Antibody Fv design against an ArsR family regulator

The target is a DNA-binding ArsR family transcriptional regulator from Alphaproteobacteria: MAERLSCETANLQARIDEASAFLKKLSNPDRLLICCALCDGERSVRELEDLLGIRQPGLSQQLAELREAGLVSARKAGKQVFYQLADPRVSRFISTMHDLFCS

The starting Fv is: VH: QITLKESGPTLVKPTQTLTLTCTFSGFSLRTDGYKPSWIRQPPGKALEWLALIYRFLKNNNNPSLKSRLTVTKDTSKNQVVLTMTNMDPVDTATYYCARAGSRNALDYWGQGTLVTVSS VL: DIQMTQSPSSLSTSVGDRVTITCRASQGIDLNVAWYQQKPGKAPKLLIYEASKLQSGVASRFSGSGSGTDFTFTISSLQPEDVATYFCQQGYRPHLTFGQGTKLEIK

In silico complex, binder last:
């Protein structure tokens, strides 16, 4: 029974500070777009610049914010650094946003 | 078991519009992080990439075909659709759907469908 | 656009021989090359990705190496079932591009 807890027993009010912090990190347009791009898999800083048009140093600053919050992580391969989503709630949140605004 | 299958007409007349559908099984277009792709191969020639389809961003289409090429997806049917207008005999090719994984390597491919454009 | 120039265009060799195919990118693509096998009438099959990583289920006689602009695909000991056309592909930037192919035959 530890696998599944209903929101009625572990209600959202008890976790409201965590939920609020999550929303604050994803409220920035650039961070939100970065997360959208990473839903399709890992991307380098160069790929994110190319795909999203977010200029340096702002892109690196937003990636740092996301990494410090535990929402993305990085790996090195060759001469590049690749970012990927590290929190499974992010892709679910983006899907919900897509359903709300693009349905 | 991941499978991809192309369906649509095999013969198209010049100037007509081609519509091809790719149906995915074994992974979800809605929830999984792979990127569907369309590729074609004229008989005896090299592969030509047509498109990458993203979950939440604008798709990336081959710029040489930009005005003729539209790609869409239907997550409820787990399908992607290629539409190419004003077909010409030079567009005769085997059309493949595939999915792009790590570093845009194409790890699963459909069997392909030959589309012949002739009068 | 990033052009992939593949060499040789065809190759005829004997079972058991070492086969080497090269691919050159028109600009640096780091490790972002993949190699495919295509048999007549069939879809391509991914063998190698990220220059040197072997795709799951692919025989260990296939290997890849290189970085930047120069890449090599190797079959350590050619088998009869390896008769096919082989392609390189860059995944560094869309427009994704392929080499023209190397047709491999057995003498």

Binder residues carry HC or LC for heavy or light chain, while unprefixed residues belong to the target. Numbering is sequential along each chain. All structures and binding outcomes here are computed, and none is measured.

The site has three parts. CDR-H2 meets a largely hydrophobic helical surface that includes C36, L51, L52 and I94. CDR-H1 and CDR-H3 approach the charged stretch from D40 to E47. The light chain reaches R46, D50 and the hairpin around G78.

Step 1. With LC D to H at position 30 in place, predicted binding stays level. In CDR-L1, the aspartate lies against G78 and Q80 and hydrogen-bonds to the K79 backbone. Histidine keeps only the Q80 contact, and LC L31 also loses G78, so this hold on the hairpin tip seems to contribute little. The starting design remains the parent.

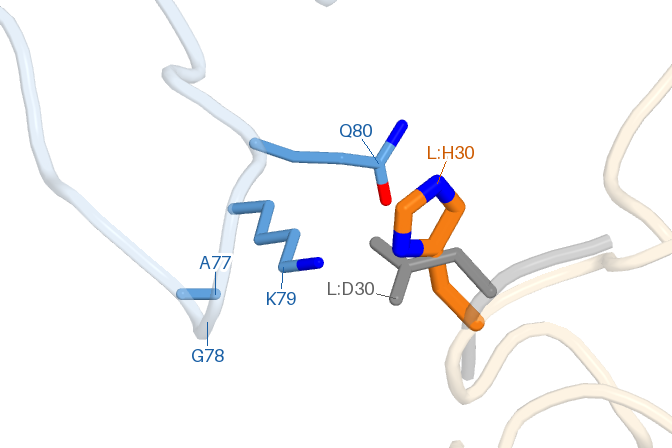
LC D to H at position 30, with the old side chain gray, the new one orange, and target residues A77, G78, K79 and Q80 blue. The close-ups each come from a single predicted structure, whose polar contacts are dashed; a bond that most other predictions lack is treated as absent in the text.

Step 2. The binder with HC Y to H at position 54 is a predicted hit comparable to the parent. This CDR-H2 tyrosine rests against D40 and L51. Histidine keeps L51 and trades D40 for a hydrogen bond to R43. Elsewhere, HC R55 gains a salt bridge to D40, while LC Y92 loses its backbone bond to R46. These changes may offset one another, and the tyrosine stays.

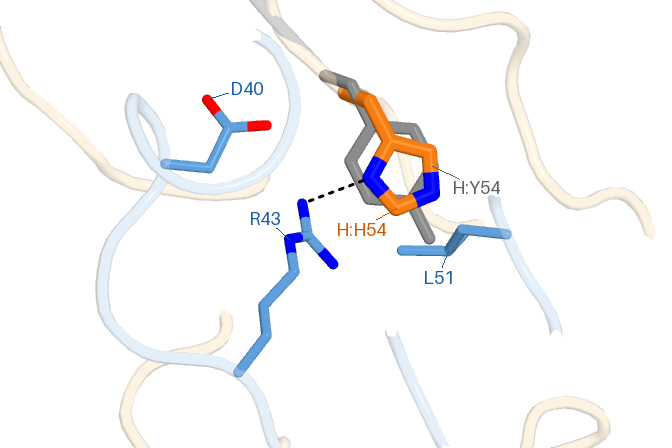
HC Y to H at position 54, with D40, R43 and L51.

Step 3. The outcome of HC Y to G at position 34 is a predicted gain in binding. The CDR-H1 tyrosine makes no lasting contact, whereas glycine forms a backbone-to-backbone hydrogen bond with D40. HC R55 also settles against C39, and LC D30 bonds to Q80. Removing the side chain probably lets the loop's main chain turn toward the target. This becomes the parent.

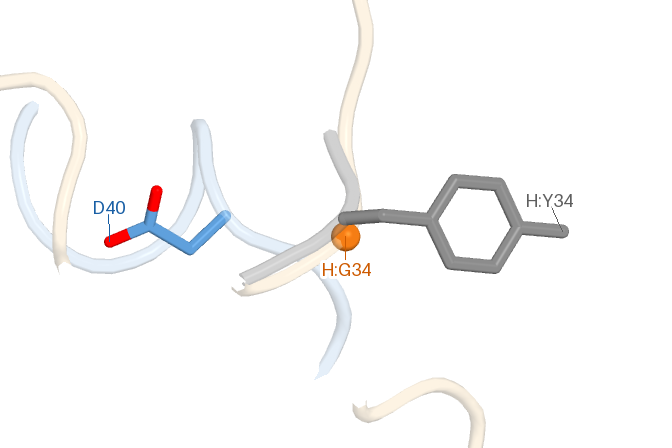
HC Y to G at position 34, with D40.

Step 4. The variant with HC G to R at position 34 and LC E to D at position 50 is expected to bind far more weakly than the parent. Arginine loses the backbone bond to D40, and HC K35 and HC Y54 lose touch with that residue too. In CDR-L2, the salt bridge to R75 disappears, plausibly because aspartate is a methylene too short. Either swap could account for the loss, and neither is kept.

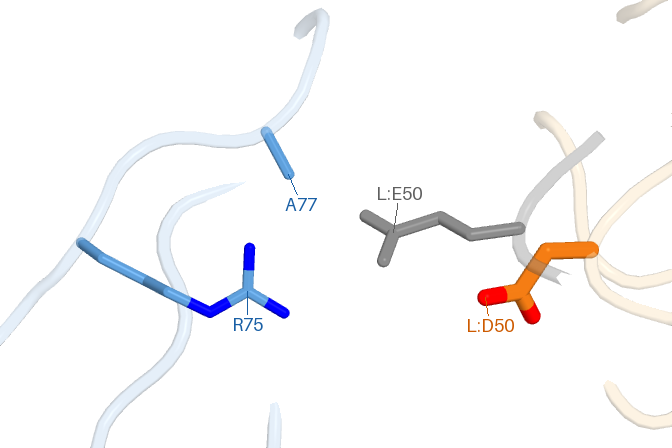
LC E to D at position 50, with R75 and A77.

Step 5. Under HC G to P at position 33, modelled affinity hardly moves. Glycine only grazes C39 and D40, and proline extends that light touch to G41. CDR-H1 appears to accept the rigid ring without profiting from it, and the parent is unchanged.

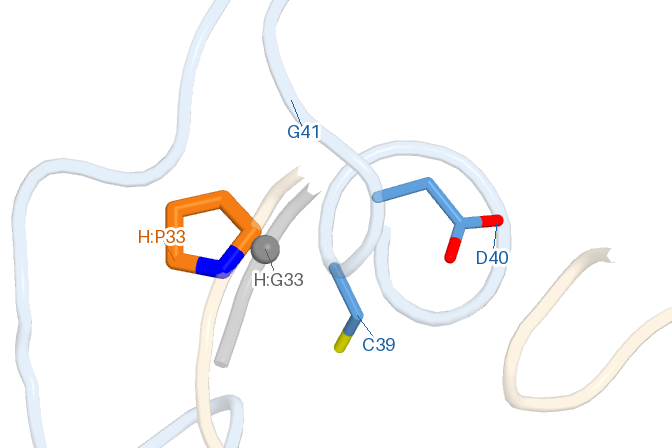
HC G to P at position 33, with C39, D40 and G41.

Step 6. With HC R to F at position 55 and LC E to R at position 50 in place, predicted binding falls sharply. In the parent, HC R55 hydrogen-bonds to the C39 backbone, D40 and S95, while LC E50 pairs with R75. The variant cannot be placed reliably on the target, so its contacts are unknown. Phenylalanine lacks arginine's side-chain donors, and the new arginine may repel R75, but their effects cannot be separated. Both swaps are dropped.

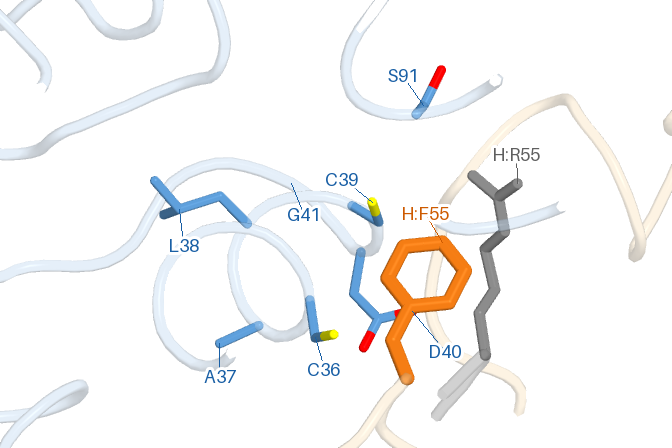
HC R to F at position 55, overlaid on the parent's pose, with C36 through G41 and S91.

Step 7. The binder with HC L to Y at position 57 is predicted to be a far weaker hit than the parent. The CDR-H2 leucine nestles among C36, A37, L51 and L52. Tyrosine keeps these neighbours and adds a hydrogen bond to the L33 backbone, and CDR-H1 gains bonds to S91 and S95. However, HC Y54 loses L51 and HC F56 loses S95. The larger, more polar ring may unseat the loop, though the contacts alone do not explain so large a drop. Leucine stays.

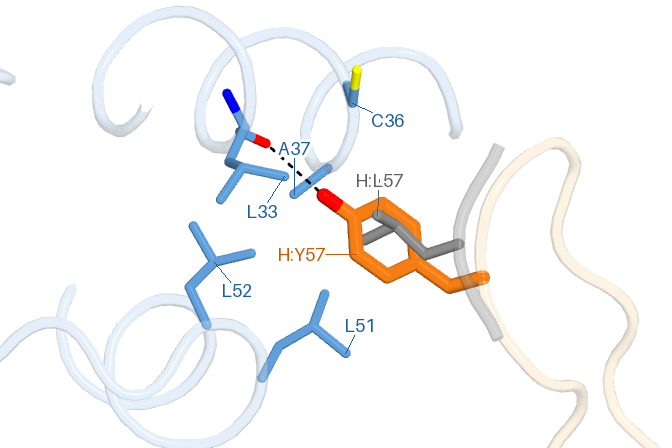
HC L to Y at position 57, with L33, C36, A37, L51 and L52.

Step 8. The computed outcome of HC K to P at position 35 is a gain in binding. Lysine touches D40 but also brings a positive charge close to R43. Proline preserves the D40 contact without that charge. Relief of repulsion is the likely reason, perhaps helped by a stiffer CDR-H1. The swap joins HC G34 in the parent.

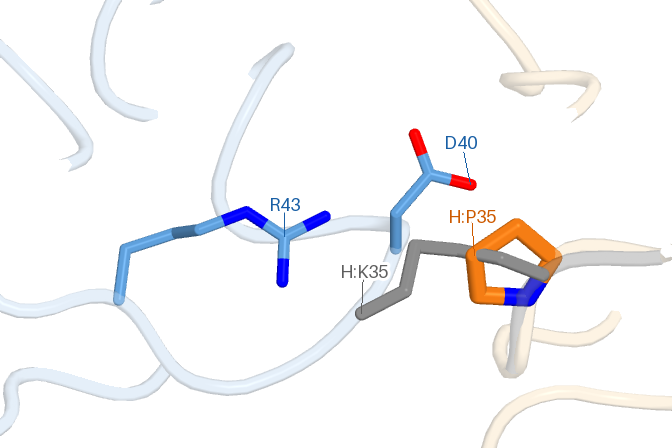
HC K to P at position 35, with D40 and R43.

Step 9. The variant with HC N to S at position 60 is expected to bind on par with the parent. Neither side chain engages the target consistently from this part of CDR-H2, which fits the flat result. Asparagine is retained.

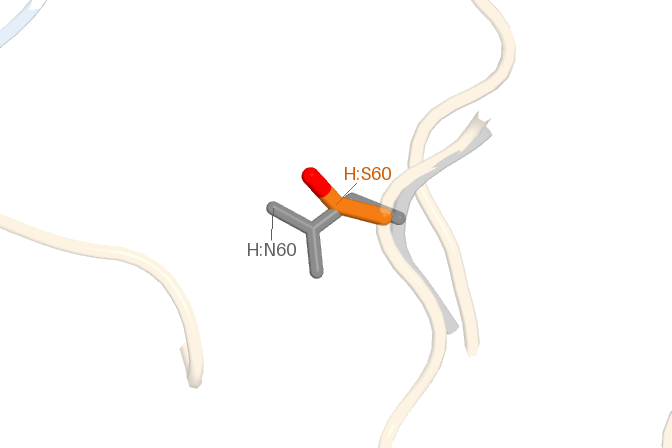
HC N to S at position 60, with no target residue near enough to draw.

Step 10. Under HC R to M at position 103 and HC L to F at position 106, predicted affinity moves upward. The CDR-H3 arginine forms salt bridges with E42 and E47 and leans on F82, but sits near the like charge of R75. Methionine keeps only the F82 contact. Around it, HC S102 gains a hydrogen bond to R75 and HC N104 one to E47, so neutral groups may suit this mixed-charge surface better. HC position 106 makes no persistent contact as either residue, but could shape the loop. The credit belongs to the pair, and both enter the parent.

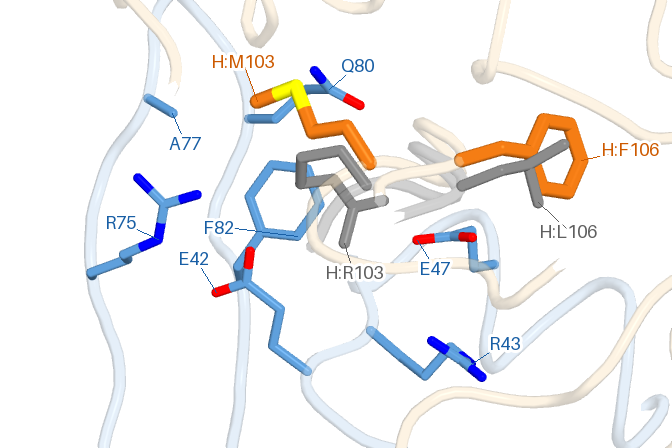
HC R to M at position 103 and HC L to F at position 106, with target residues including E42, E47, R75 and F82.

Step 11. With HC P to H at position 35 and HC Y to K at position 54 in place, modelled binding falls. Histidine keeps the D40 contact and bonds to R43, while lysine keeps L51 but loses D40. HC L57 also slips off L52, and the CDR-H3 bonds to R75 and E47 vanish. A positive charge near R43 or the loss of proline's rigidity could be responsible. Neither swap is carried forward.

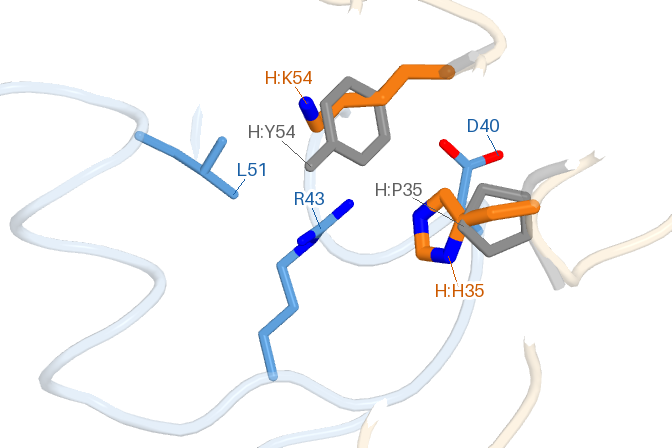
HC P to H at position 35 and HC Y to K at position 54, with D40, R43 and L51.

Step 12. The binder with HC G to P at position 33, now made on the updated parent, is a comparable hit in the prediction. Glycine skims C39, D40 and G41, whereas proline sits firmly against D40. The closer fit brings no evident benefit, and glycine stays.

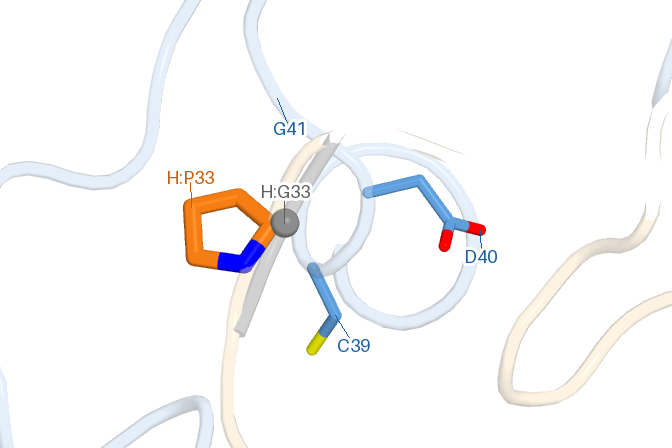
HC G to P at position 33, beside C39, D40 and G41.

Step 13. The outcome of LC L to I at position 31 is no real change in predicted binding. Both isomers cover A77 and G78 from CDR-L1. LC D30 gains a hydrogen bond to Q80, while LC E50 comes near the like charge of E42, possibly cancelling any benefit. The parent stands.

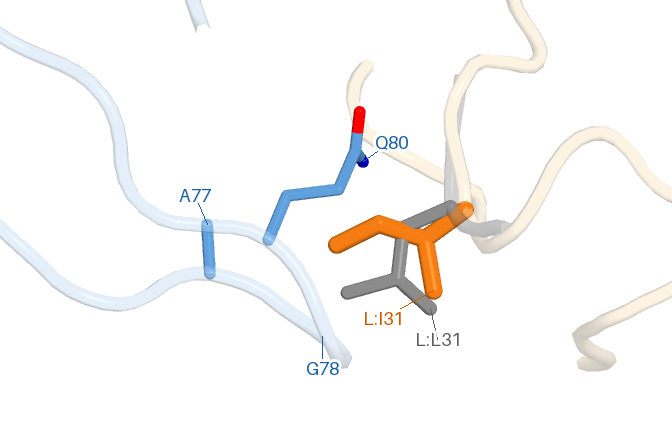
LC L to I at position 31, with A77, G78 and Q80.

Step 14. The variant with LC L to V at position 31 is expected to bind about as well as the parent. The shorter valine still reaches A77 and G78, suggesting that this spot accepts various aliphatic shapes. HC S102 loses its bond to R75 at no apparent cost. Leucine is retained.

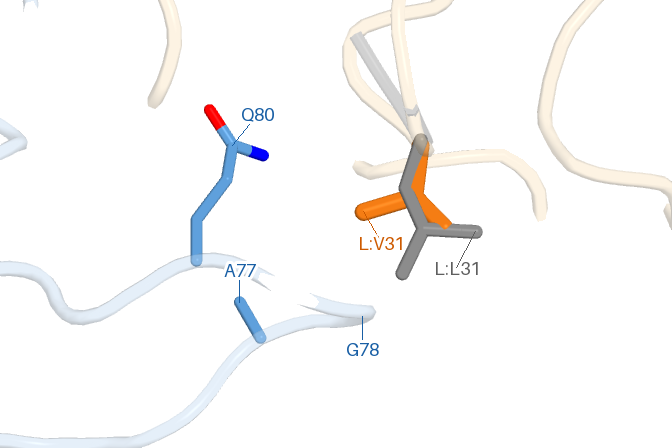
LC L to V at position 31, with A77, G78 and Q80.

Step 15. Under HC G to P at position 33 and LC H to P at position 95, computed affinity does not move appreciably. HC P33 again turns a glancing contact into a firm one with D40. LC position 95, in CDR-L3, has no regular target partner before or after. Neither swap is adopted.

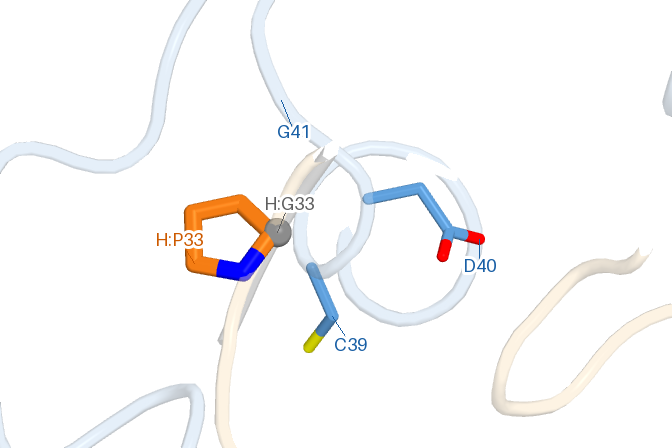
HC G to P at position 33, alongside C39, D40 and G41.

The best design is the parent from step 10, carrying HC G34, HC P35, HC M103 and HC F106, and it is predicted to bind far better than the start: VH: QITLKESGPTLVKPTQTLTLTCTFSGFSLRTDGGPPSWIRQPPGKALEWLALIYRFLKNNNNPSLKSRLTVTKDTSKNQVVLTMTNMDPVDTATYYCARAGSMNAFDYWGQGTLVTVSS VL: DIQMTQSPSSLSTSVGDRVTITCRASQGIDLNVAWYQQKPGKAPKLLIYEASKLQSGVASRFSGSGSGTDFTFTISSLQPEDVATYFCQQGYRPHLTFGQGTKLEIK

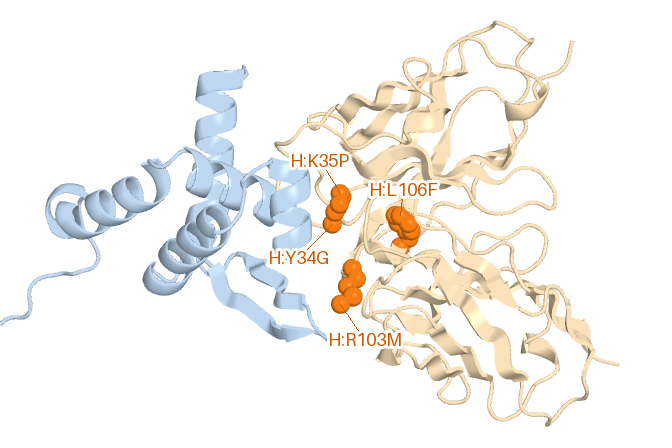
The final complex, with the target pale blue, the binder pale orange, and side chains that differ from the start as orange spheres.

For this target, the predictions favor a CDR-H1 that meets D40 closely, through the backbone of HC G34 and an uncharged HC P35. On the helical surface they favor a compact aliphatic residue at HC 57, beside the aromatic HC F56 and the hydrogen-bonding HC R55, with tyrosine or histidine at HC 54. In CDR-H3 they favor HC M103 against F82, tested only together with HC F106, and neutral polar neighbours that bond to E42, E47 and R75. The light chain supplies salt bridges from LC E50 to R75 and LC R93 to D50, and holds R46 with LC Y92, though no swap isolates their value. Leucine, isoleucine and valine all serve at LC 31. The features to avoid appear to be bulk at HC 34, tyrosine at HC 57, and positive charge next to R43 or R75.